# Tuning a minibinder against an Escherichia coli RHS repeat protein

The starting design is an 84-residue minibinder with one strand and three helices. It sits against the strands of an RHS repeat domain-containing protein from Escherichia coli, possibly a single domain of that protein.

Target: MGQTTRYRHGAFDLLREVEDAGGQRILCHYDGAARLTQLTRSGNQQWRLHYDAAGQMAGEEDWSGRRTVYIRDEQGRLAEKHRPDGSVWRYAREGKDHQKFTFCTK

Starting design: QSIEIEIKYDGPVDPMELYGDLYLIKEAVQADPSLSPEEALEILREAAPLFLAAAGSFSRTDRELLEQLFEQLIRRYERLVENQ

Structure prediction before any mutation:
């Protein structure tokens, strides 16, 4: 028997679980709007996504409880990501209708 | 286009951060009324290989989760395109 990864899906074809041949698992949790809210790894490690009242991503907590915060402009578009180490990534605009995502910029 | 994606990870990246970045793109694509389903699909298809390249240090399970999260999102938009 070769290495086999197993996937489990739930309602609306949402991915619920990934399990490798060694029994390592990641569970995916969603809210009532089908938005991803948490990943749970073996050993009770959790990663959480938080959403604001407008339904947009507002922050994350990593496995160690360290926080990432997302800052929005007046139009509700992503402007900044404040990372746990204190660094800030900024997301550029070109005109009113253009959004640039630069991930892991120095 | 209304959304441009650039990946400049230099060195190891935490899988959690990459999953979060994926979901930021998902949110931006879903919220932009100027994007047709075809345009949204193209953005996601262009993003997927960039994210997977950044995941070179991931465990197999973490990389497979990233792949499956992208596949789930891309299939959703493929169905939207087919239903126009």

The binder's strand pairs with the target's strand from Gln99 to Phe103. Its first helix lies across the target's Trp47, Met57, Tyr70 and Lys81, and its third reaches the target's Leu15, Val18 and Ile26.

All structures and outcomes here are computational predictions, not experimental measurements. Each variant mutates the template, meaning the best design so far.

## 1. Positions 6, 17, 19 and 65

Q: What happens with lysine in place of the binder's Glu6, asparagine in place of Glu17, isoleucine in place of Tyr19 and lysine in place of Leu65?

A: The variant scores far below the template and cannot be placed reliably. Glu6 formed a salt bridge with the target's Lys100, and Glu17 with its Lys81 and Arg83. Tyr19 and Leu65 both met the target's Leu39. Charge pairing and hydrophobic packing are disturbed together, so no single mutation can be blamed.

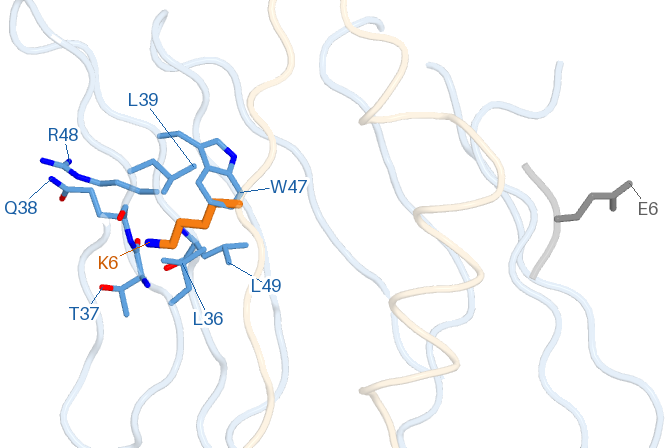
Lysine in place of Glu6, overlaid on the template's pose, with the old side chain gray, the new one orange and target residues, including Leu39 and Trp47, blue. Dashes in these pictures mark polar contacts in a single prediction; the text follows the consensus of the predictions, so the two can differ.

## 2. Position 2

Q: What does proline in place of the binder's Ser2 do?

A: Computed binding is about the same. Proline keeps the backbone hydrogen bond to the target's Gln99, presumably through its carbonyl, since it has no amide hydrogen to donate.

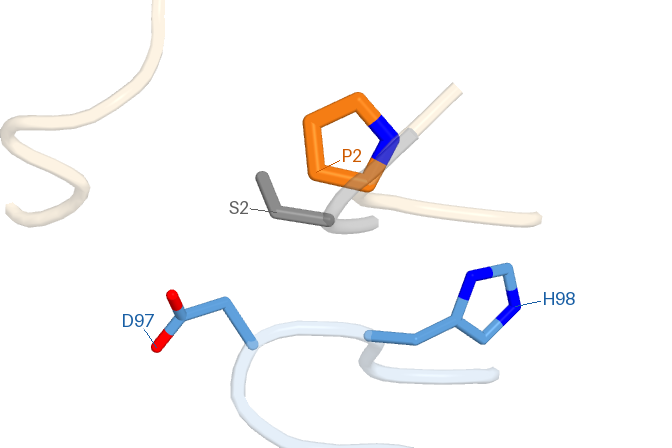
Proline in place of Ser2, near the target's Asp97 and His98.

## 3. Position 4

Q: How does aspartate in place of the binder's Glu4 fare?

A: It scores level with the template. The shorter acid still hydrogen-bonds to the target's His98 and touches Lys100, and the strand stays paired, so either length seems to serve.

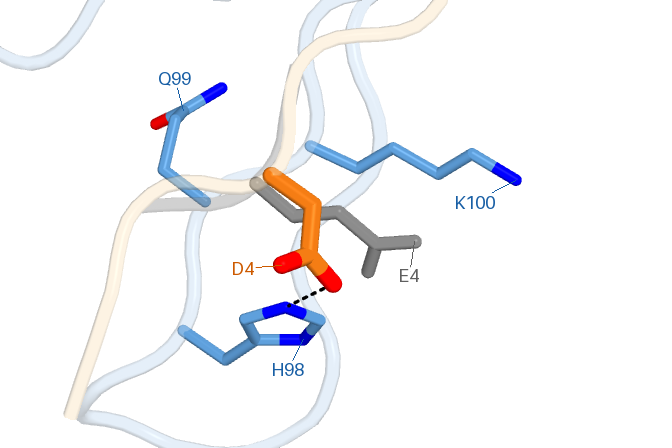
Aspartate in place of Glu4, with the target's His98, Gln99 and Lys100.

## 4. Position 3

Q: What follows from leucine in place of the binder's Ile3?

A: The prediction hardly moves. Leucine, similarly sized and hydrophobic, keeps the contact with the target's Phe101 and adds Gln99, while the binder's Tyr9 loses touch with the target's Cys104.

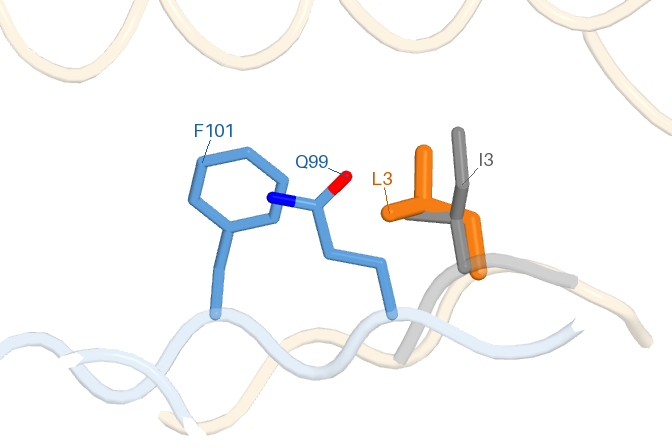
Leucine in place of Ile3, beside the target's Gln99 and Phe101.

## 5. Position 61

Q: What about isoleucine in place of the binder's Thr61?

A: Computed binding goes up, and this variant becomes the template. In the third helix, threonine hydrogen-bonded to the target's Asp20 and touched Ile26. Isoleucine gives up that bond but rests against the target's Val18, Asp20, Gln24, Arg25 and Ile26. Wider nonpolar coverage probably outweighs the lost polar contact.

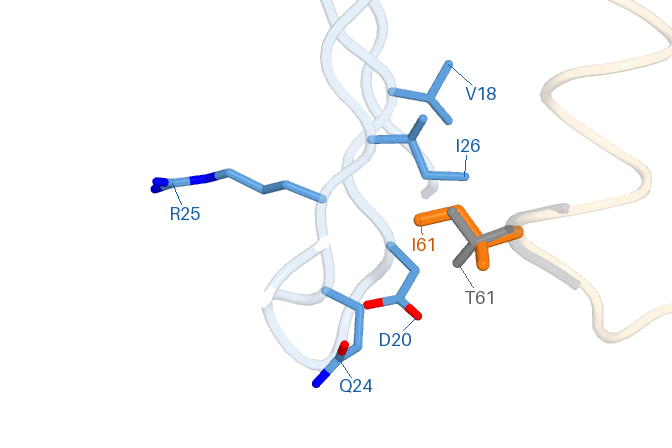
Isoleucine in place of Thr61, among the target's Val18, Asp20, Gln24, Arg25 and Ile26.

## 6. Position 5

Q: What does valine in place of the binder's Ile5 do?

A: It comes out even in the prediction. Valine is also a branched residue suited to strands, and it still reaches the target's Phe103.

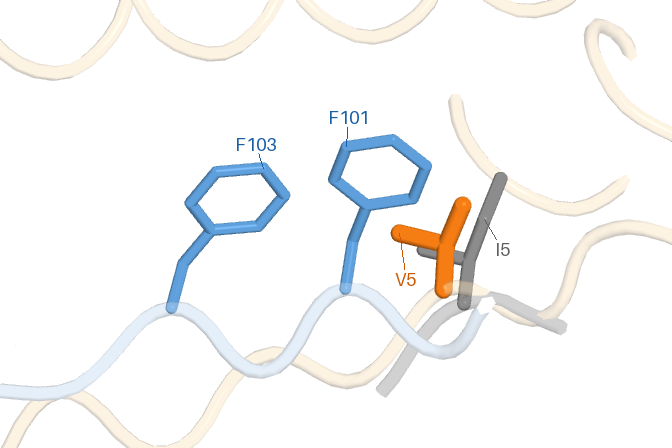
Valine in place of Ile5, with the target's Phe101 and Phe103.

## 7. Positions 3, 17, 21 and 60

Q: What happens with tyrosine in place of the binder's Ile3, lysine in place of Glu17, isoleucine in place of Asp21 and tyrosine in place of Arg60?

A: The variant falls far behind in the prediction, with no dependable binding arrangement. Glu17 and Asp21 both paired with the target's Lys81, so removing them and adding a positive charge may cause repulsion. Ile3 also lay against the target's Phe101, whereas Arg60 only grazed the target. The individual effects cannot be separated.

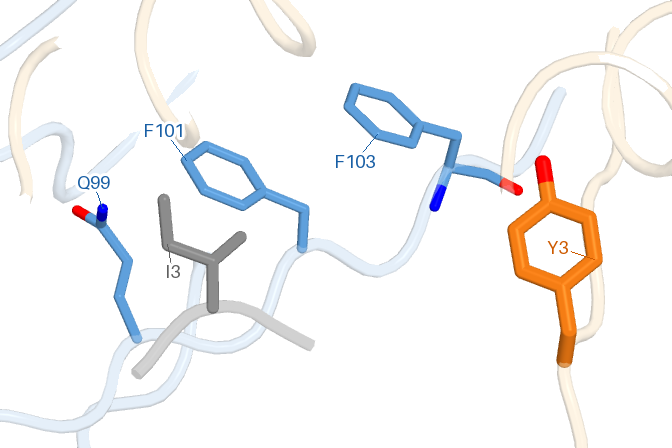
Tyrosine in place of Ile3, overlaid on the template's pose near the target's Gln99, Phe101 and Phe103.

## 8. Positions 4, 60, 69 and 72

Q: How does the binder fare with lysine in place of Glu4, asparagine in place of Arg60, methionine in place of Leu69 and tryptophan in place of Gln72?

A: It scores below the template. Lys4 gains a salt bridge to the target's Glu94 but loses the hydrogen bond to His98. Trp72 bonds to the target's Asp13 backbone, giving up glutamine's bonds to the Leu15 backbone and Tyr30. Positions 60 and 69 make little contact before or after. The lost hydrogen bonds may outweigh the gains.

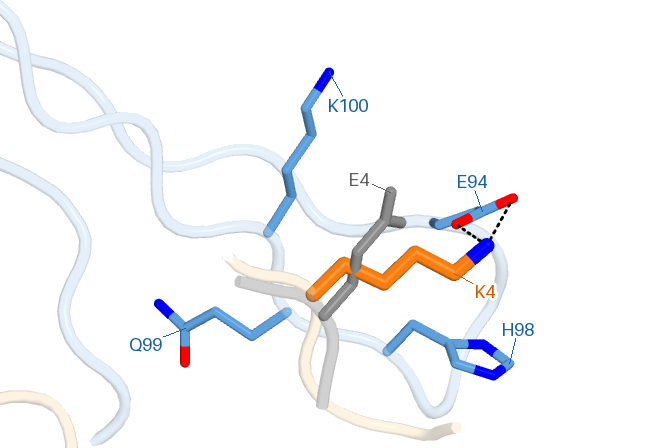
Lysine in place of Glu4, with the target's Glu94, His98 and Lys100.

## 9. Position 17

Q: What follows from isoleucine in place of the binder's Glu17?

A: Computed binding holds steady. The salt bridges to the target's Lys81 and Arg83 vanish, leaving only a brush with Arg83. They apparently add little, perhaps because the binder's Asp21 can also pair with Lys81.

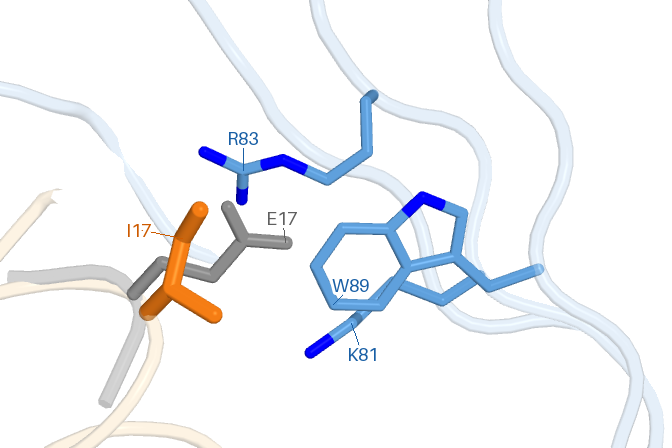
Isoleucine in place of Glu17, near the target's Lys81, Arg83 and Trp89.

## 10. Position 12

Q: What about leucine in place of the binder's Pro12?

A: The two designs score alike. Either residue in this loop only skims the target's Thr105. The binder's Met16 loses its contact with the target's Leu39 at no evident cost.

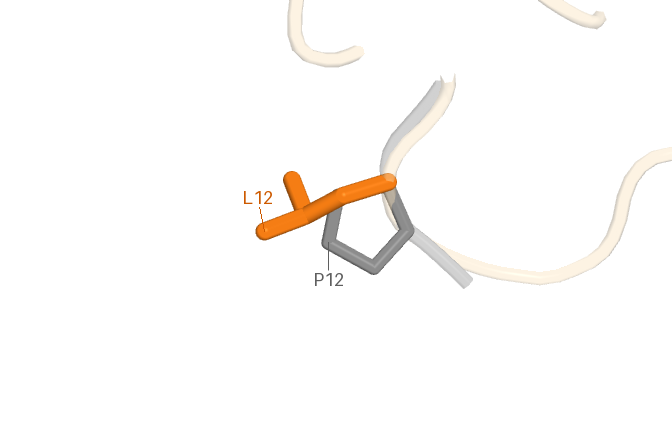
Leucine in place of Pro12, with no target residue near enough to draw.

## 11. Positions 3, 4, 24 and 72

Q: What happens with tyrosine in place of the binder's Ile3, methionine in place of Glu4, phenylalanine in place of Leu24 and valine in place of Gln72?

A: The combination is predicted to impair binding greatly. Tyr3 leaves the target's Phe101 for Gln99, Met4 loses the bond to the target's His98, and Val72 cannot make glutamine's side-chain hydrogen bonds. Phe24 trades the target's Met57 for Lys81 and Tyr91. The binder's Ile5 also parts from the target's Phe103, suggesting that the added bulk unsettles the strand.

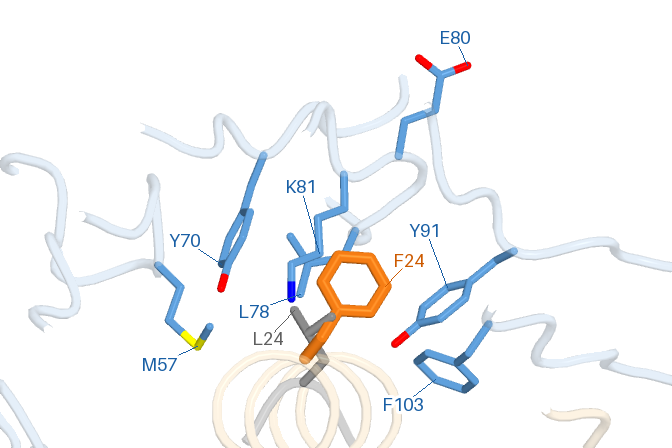
Phenylalanine in place of Leu24, among the target's Met57, Tyr70, Leu78, Lys81 and Tyr91.

## 12. Positions 6, 7, 24 and 62

Q: What happens with aspartate in place of the binder's Glu6, leucine in place of Ile7, valine in place of Leu24 and glycine in place of Asp62?

A: This variant comes out ahead in the prediction and becomes the template, carrying all four mutations forward. Val24 keeps the target's Met57, Tyr70 and Leu78 and adds Phe103, which Leu7 still touches. Asp6 retains its backbone pairing, but the salt bridges from position 6 to the target's Lys100 and from position 62 to its Arg41 disappear. The binder's Asp14 newly meets the target's Trp47 and hydrogen-bonds to Trp63. A small reseating may explain the gain, though no mutation can be singled out.

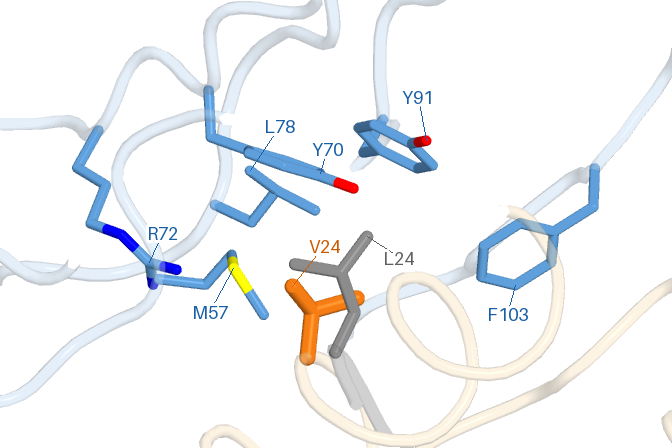
Valine in place of Leu24, with the target's Met57, Tyr70, Leu78 and Phe103.

## 13. Positions 23, 64, 65 and 69

Q: What follows from phenylalanine in place of the binder's Tyr23, lysine in place of Glu64, aspartate in place of Leu65 and arginine in place of Leu69?

A: Computed binding drops sharply, and the complex cannot be modelled with confidence. Tyr23 touched the target's Tyr51 and Met57, and Glu64 hydrogen-bonded to its Thr5. The two leucines covered the target's Leu15, Val18, Ile26 and Leu36. Placing charges against that hydrophobic surface is a plausible cause.

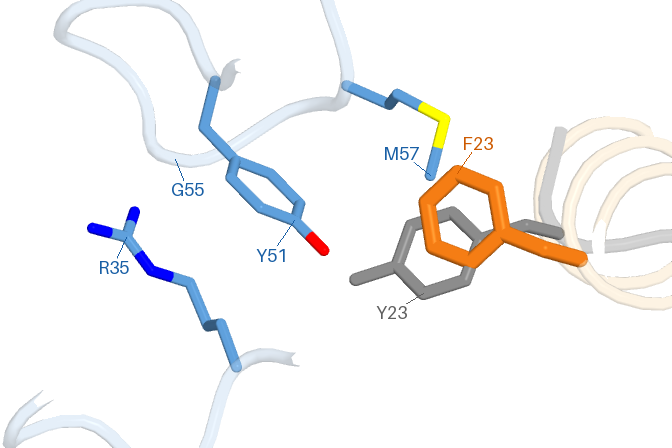
Phenylalanine in place of Tyr23, near the target's Tyr51, Gly55 and Met57.

## 14. Positions 1, 4, 8 and 76

Q: How does the binder fare with arginine in place of Gln1, aspartate in place of Glu4, asparagine in place of Lys8 and glycine in place of Arg76?

A: It scores on a par with the template. Arg1 gains a backbone hydrogen bond to the target's His98, while Asp4 and Asn8 preserve the strand pairing. Gly76 loses arginine's bonds to the backbone of the target's Ala33 and Ala34. These effects may be small or may cancel.

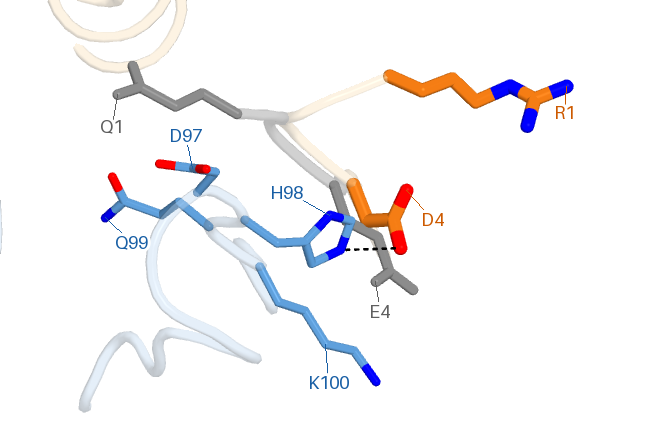
Aspartate in place of Glu4 and arginine in place of Gln1, beside the target's Asp97 to Lys100.

## 15. Positions 7, 8, 9 and 72

Q: What about phenylalanine in place of the binder's Leu7, tyrosine in place of Lys8, leucine in place of Tyr9 and arginine in place of Gln72?

A: The variant scores far below the template. Phe7, Tyr8 and Leu9 all still contact the target's Phe103, but position 9 loses its backbone bond there. Arg72 exchanges the target's Leu14, Leu15 and Tyr30 for His9 and a salt bridge to Asp13. The binder's Asp14 also leaves the target's Trp47 and Trp63. The new contacts seemingly fail to make up for these losses.

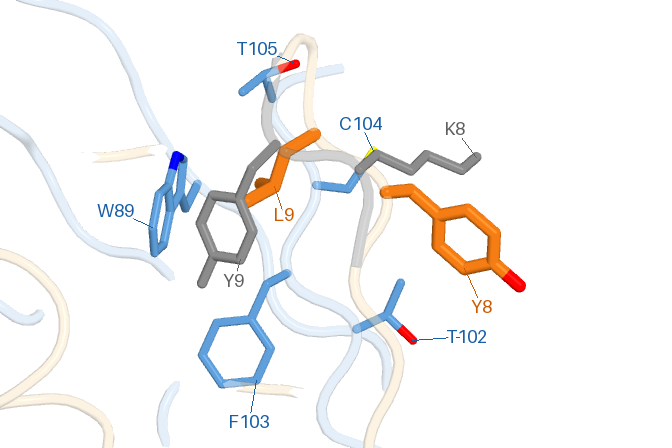
Tyrosine in place of Lys8 and leucine in place of Tyr9, with the target's Trp89 and Thr102 to Thr105.

## 16. Positions 3, 8, 51 and 69

Q: What happens with asparagine in place of the binder's Ile3 and tryptophan in place of each of Lys8, Phe51 and Leu69?

A: Computed binding goes down steeply. Asn3 loses the target's Phe101, Trp8 loses the backbone bond to the target's Phe103, and Trp51 no longer rests on that ring. Trp69 swaps the target's Leu15 for Leu39. The binder's Ser2 also unpairs from the target's Gln99, so the strand appears to loosen at both ends.

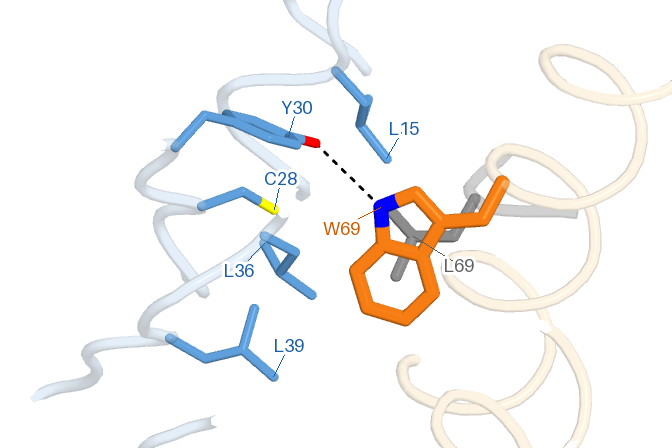
Tryptophan in place of Leu69, near the target's Leu15, Tyr30, Leu36 and Leu39.

## 17. Position 10

Q: What does serine in place of the binder's Asp10 do?

A: Predicted binding is essentially unchanged. Serine keeps the backbone bond to the target's Thr105 and adds a side-chain bond to it, but loses contact with Lys106. This loop position does not seem to need a charge.

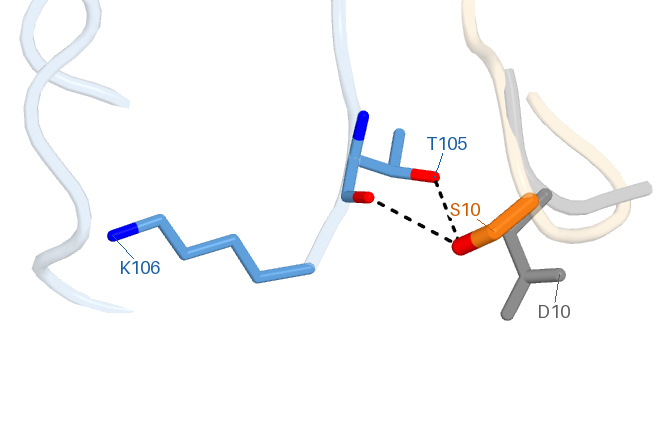
Serine in place of Asp10, beside the target's Thr105 and Lys106.

## 18. Position 24

Q: What follows from leucine in place of the binder's Val24?

A: It comes out level in the prediction, and valine stays. Leucine, the starting residue, touches the target's Tyr70 and Leu78 but misses Met57 and Phe103. Either side chain seems to fit, so valine alone probably does not explain the gain in variant 12.

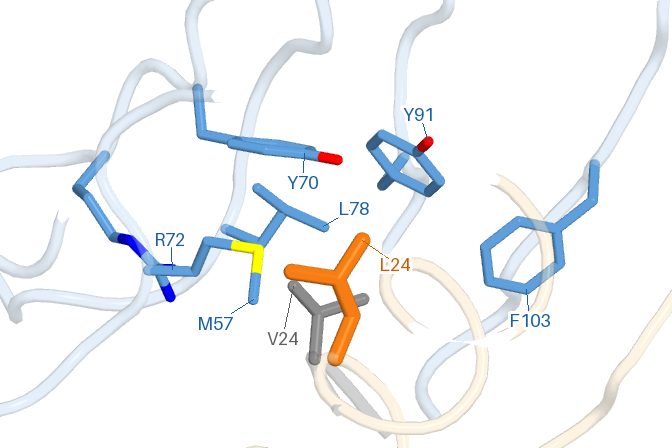
Leucine in place of Val24, with the target's Met57, Tyr70, Leu78 and Phe103.

## 19. Positions 5, 16, 60 and 65

Q: What happens with valine in place of the binder's Ile5, glutamine in place of Met16, aspartate in place of Arg60 and phenylalanine in place of Leu65?

A: The variant lands far behind in the prediction, and its position on the target is uncertain. Valine alone was neutral on an earlier template, which points toward the other mutations. Polar glutamine may suit the target's Leu39 and Trp47 less well than methionine, and phenylalanine may crowd its Val18 and Ile26. Arg60's hydrogen bond to the target's Gln3 backbone is probably lost too.

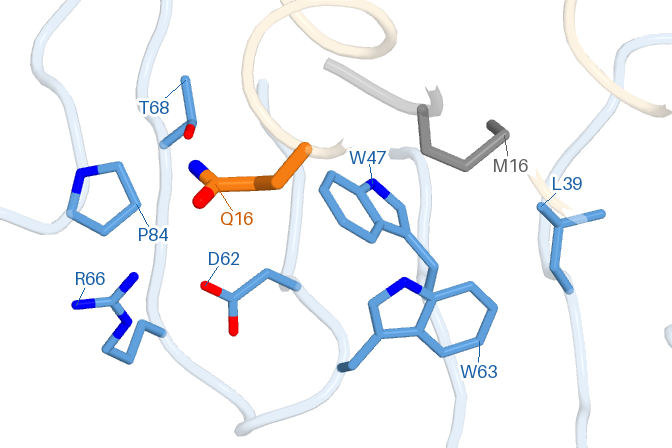
Glutamine in place of Met16, overlaid on the template's pose near the target's Leu39, Trp47 and Trp63.

## What this target wants

The best design is variant 12, which scores above the start and has a confidently modelled interface. It carries Ile61 from variant 5, together with Asp6, Leu7, Val24 and Gly62.

Final design: QSIEIDLKYDGPVDPMELYGDLYVIKEAVQADPSLSPEEALEILREAAPLFLAAAGSFSRIGRELLEQLFEQLIRRYERLVENQ

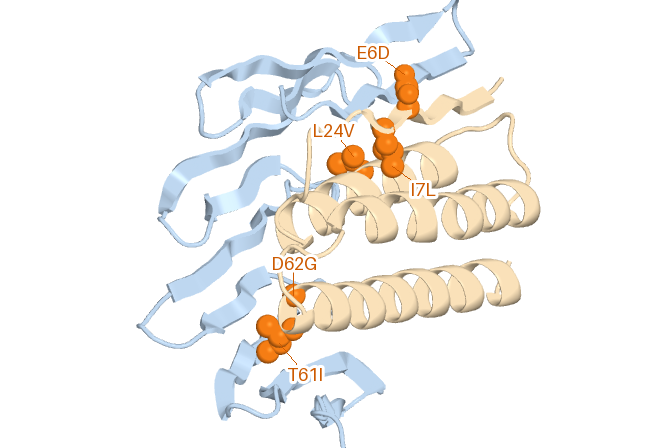
The final complex, with the target pale blue, the binder pale orange and side chains that differ from the start as orange spheres.

The predictions favor a binder strand that stays paired with the target's Gln99 to Phe103. Medium-sized aliphatic side chains at binder positions 3, 5 and 7, helped by Tyr9, Ile25 and Phe51, cover the target's Phe101 and Phe103. Either acid serves at position 4.

In the first helix, they favor valine or leucine at 24, with Met16, Tyr19 and Tyr23 covering the target's hydrophobic surface. In the third, Ile61 is the only gain traced to a single mutation. Leu65 and Leu69 extend that nonpolar face, and Gln72 supplies hydrogen bonds that no tested replacement kept.

The predictions disfavor variants with charges at 65 or 69, added aromatic bulk around the strand, or a replacement for Gln72, although these were only tested in combinations. Salt bridges appear less decisive: those of Glu17 can go without a predicted cost, and a new one does not guarantee a gain.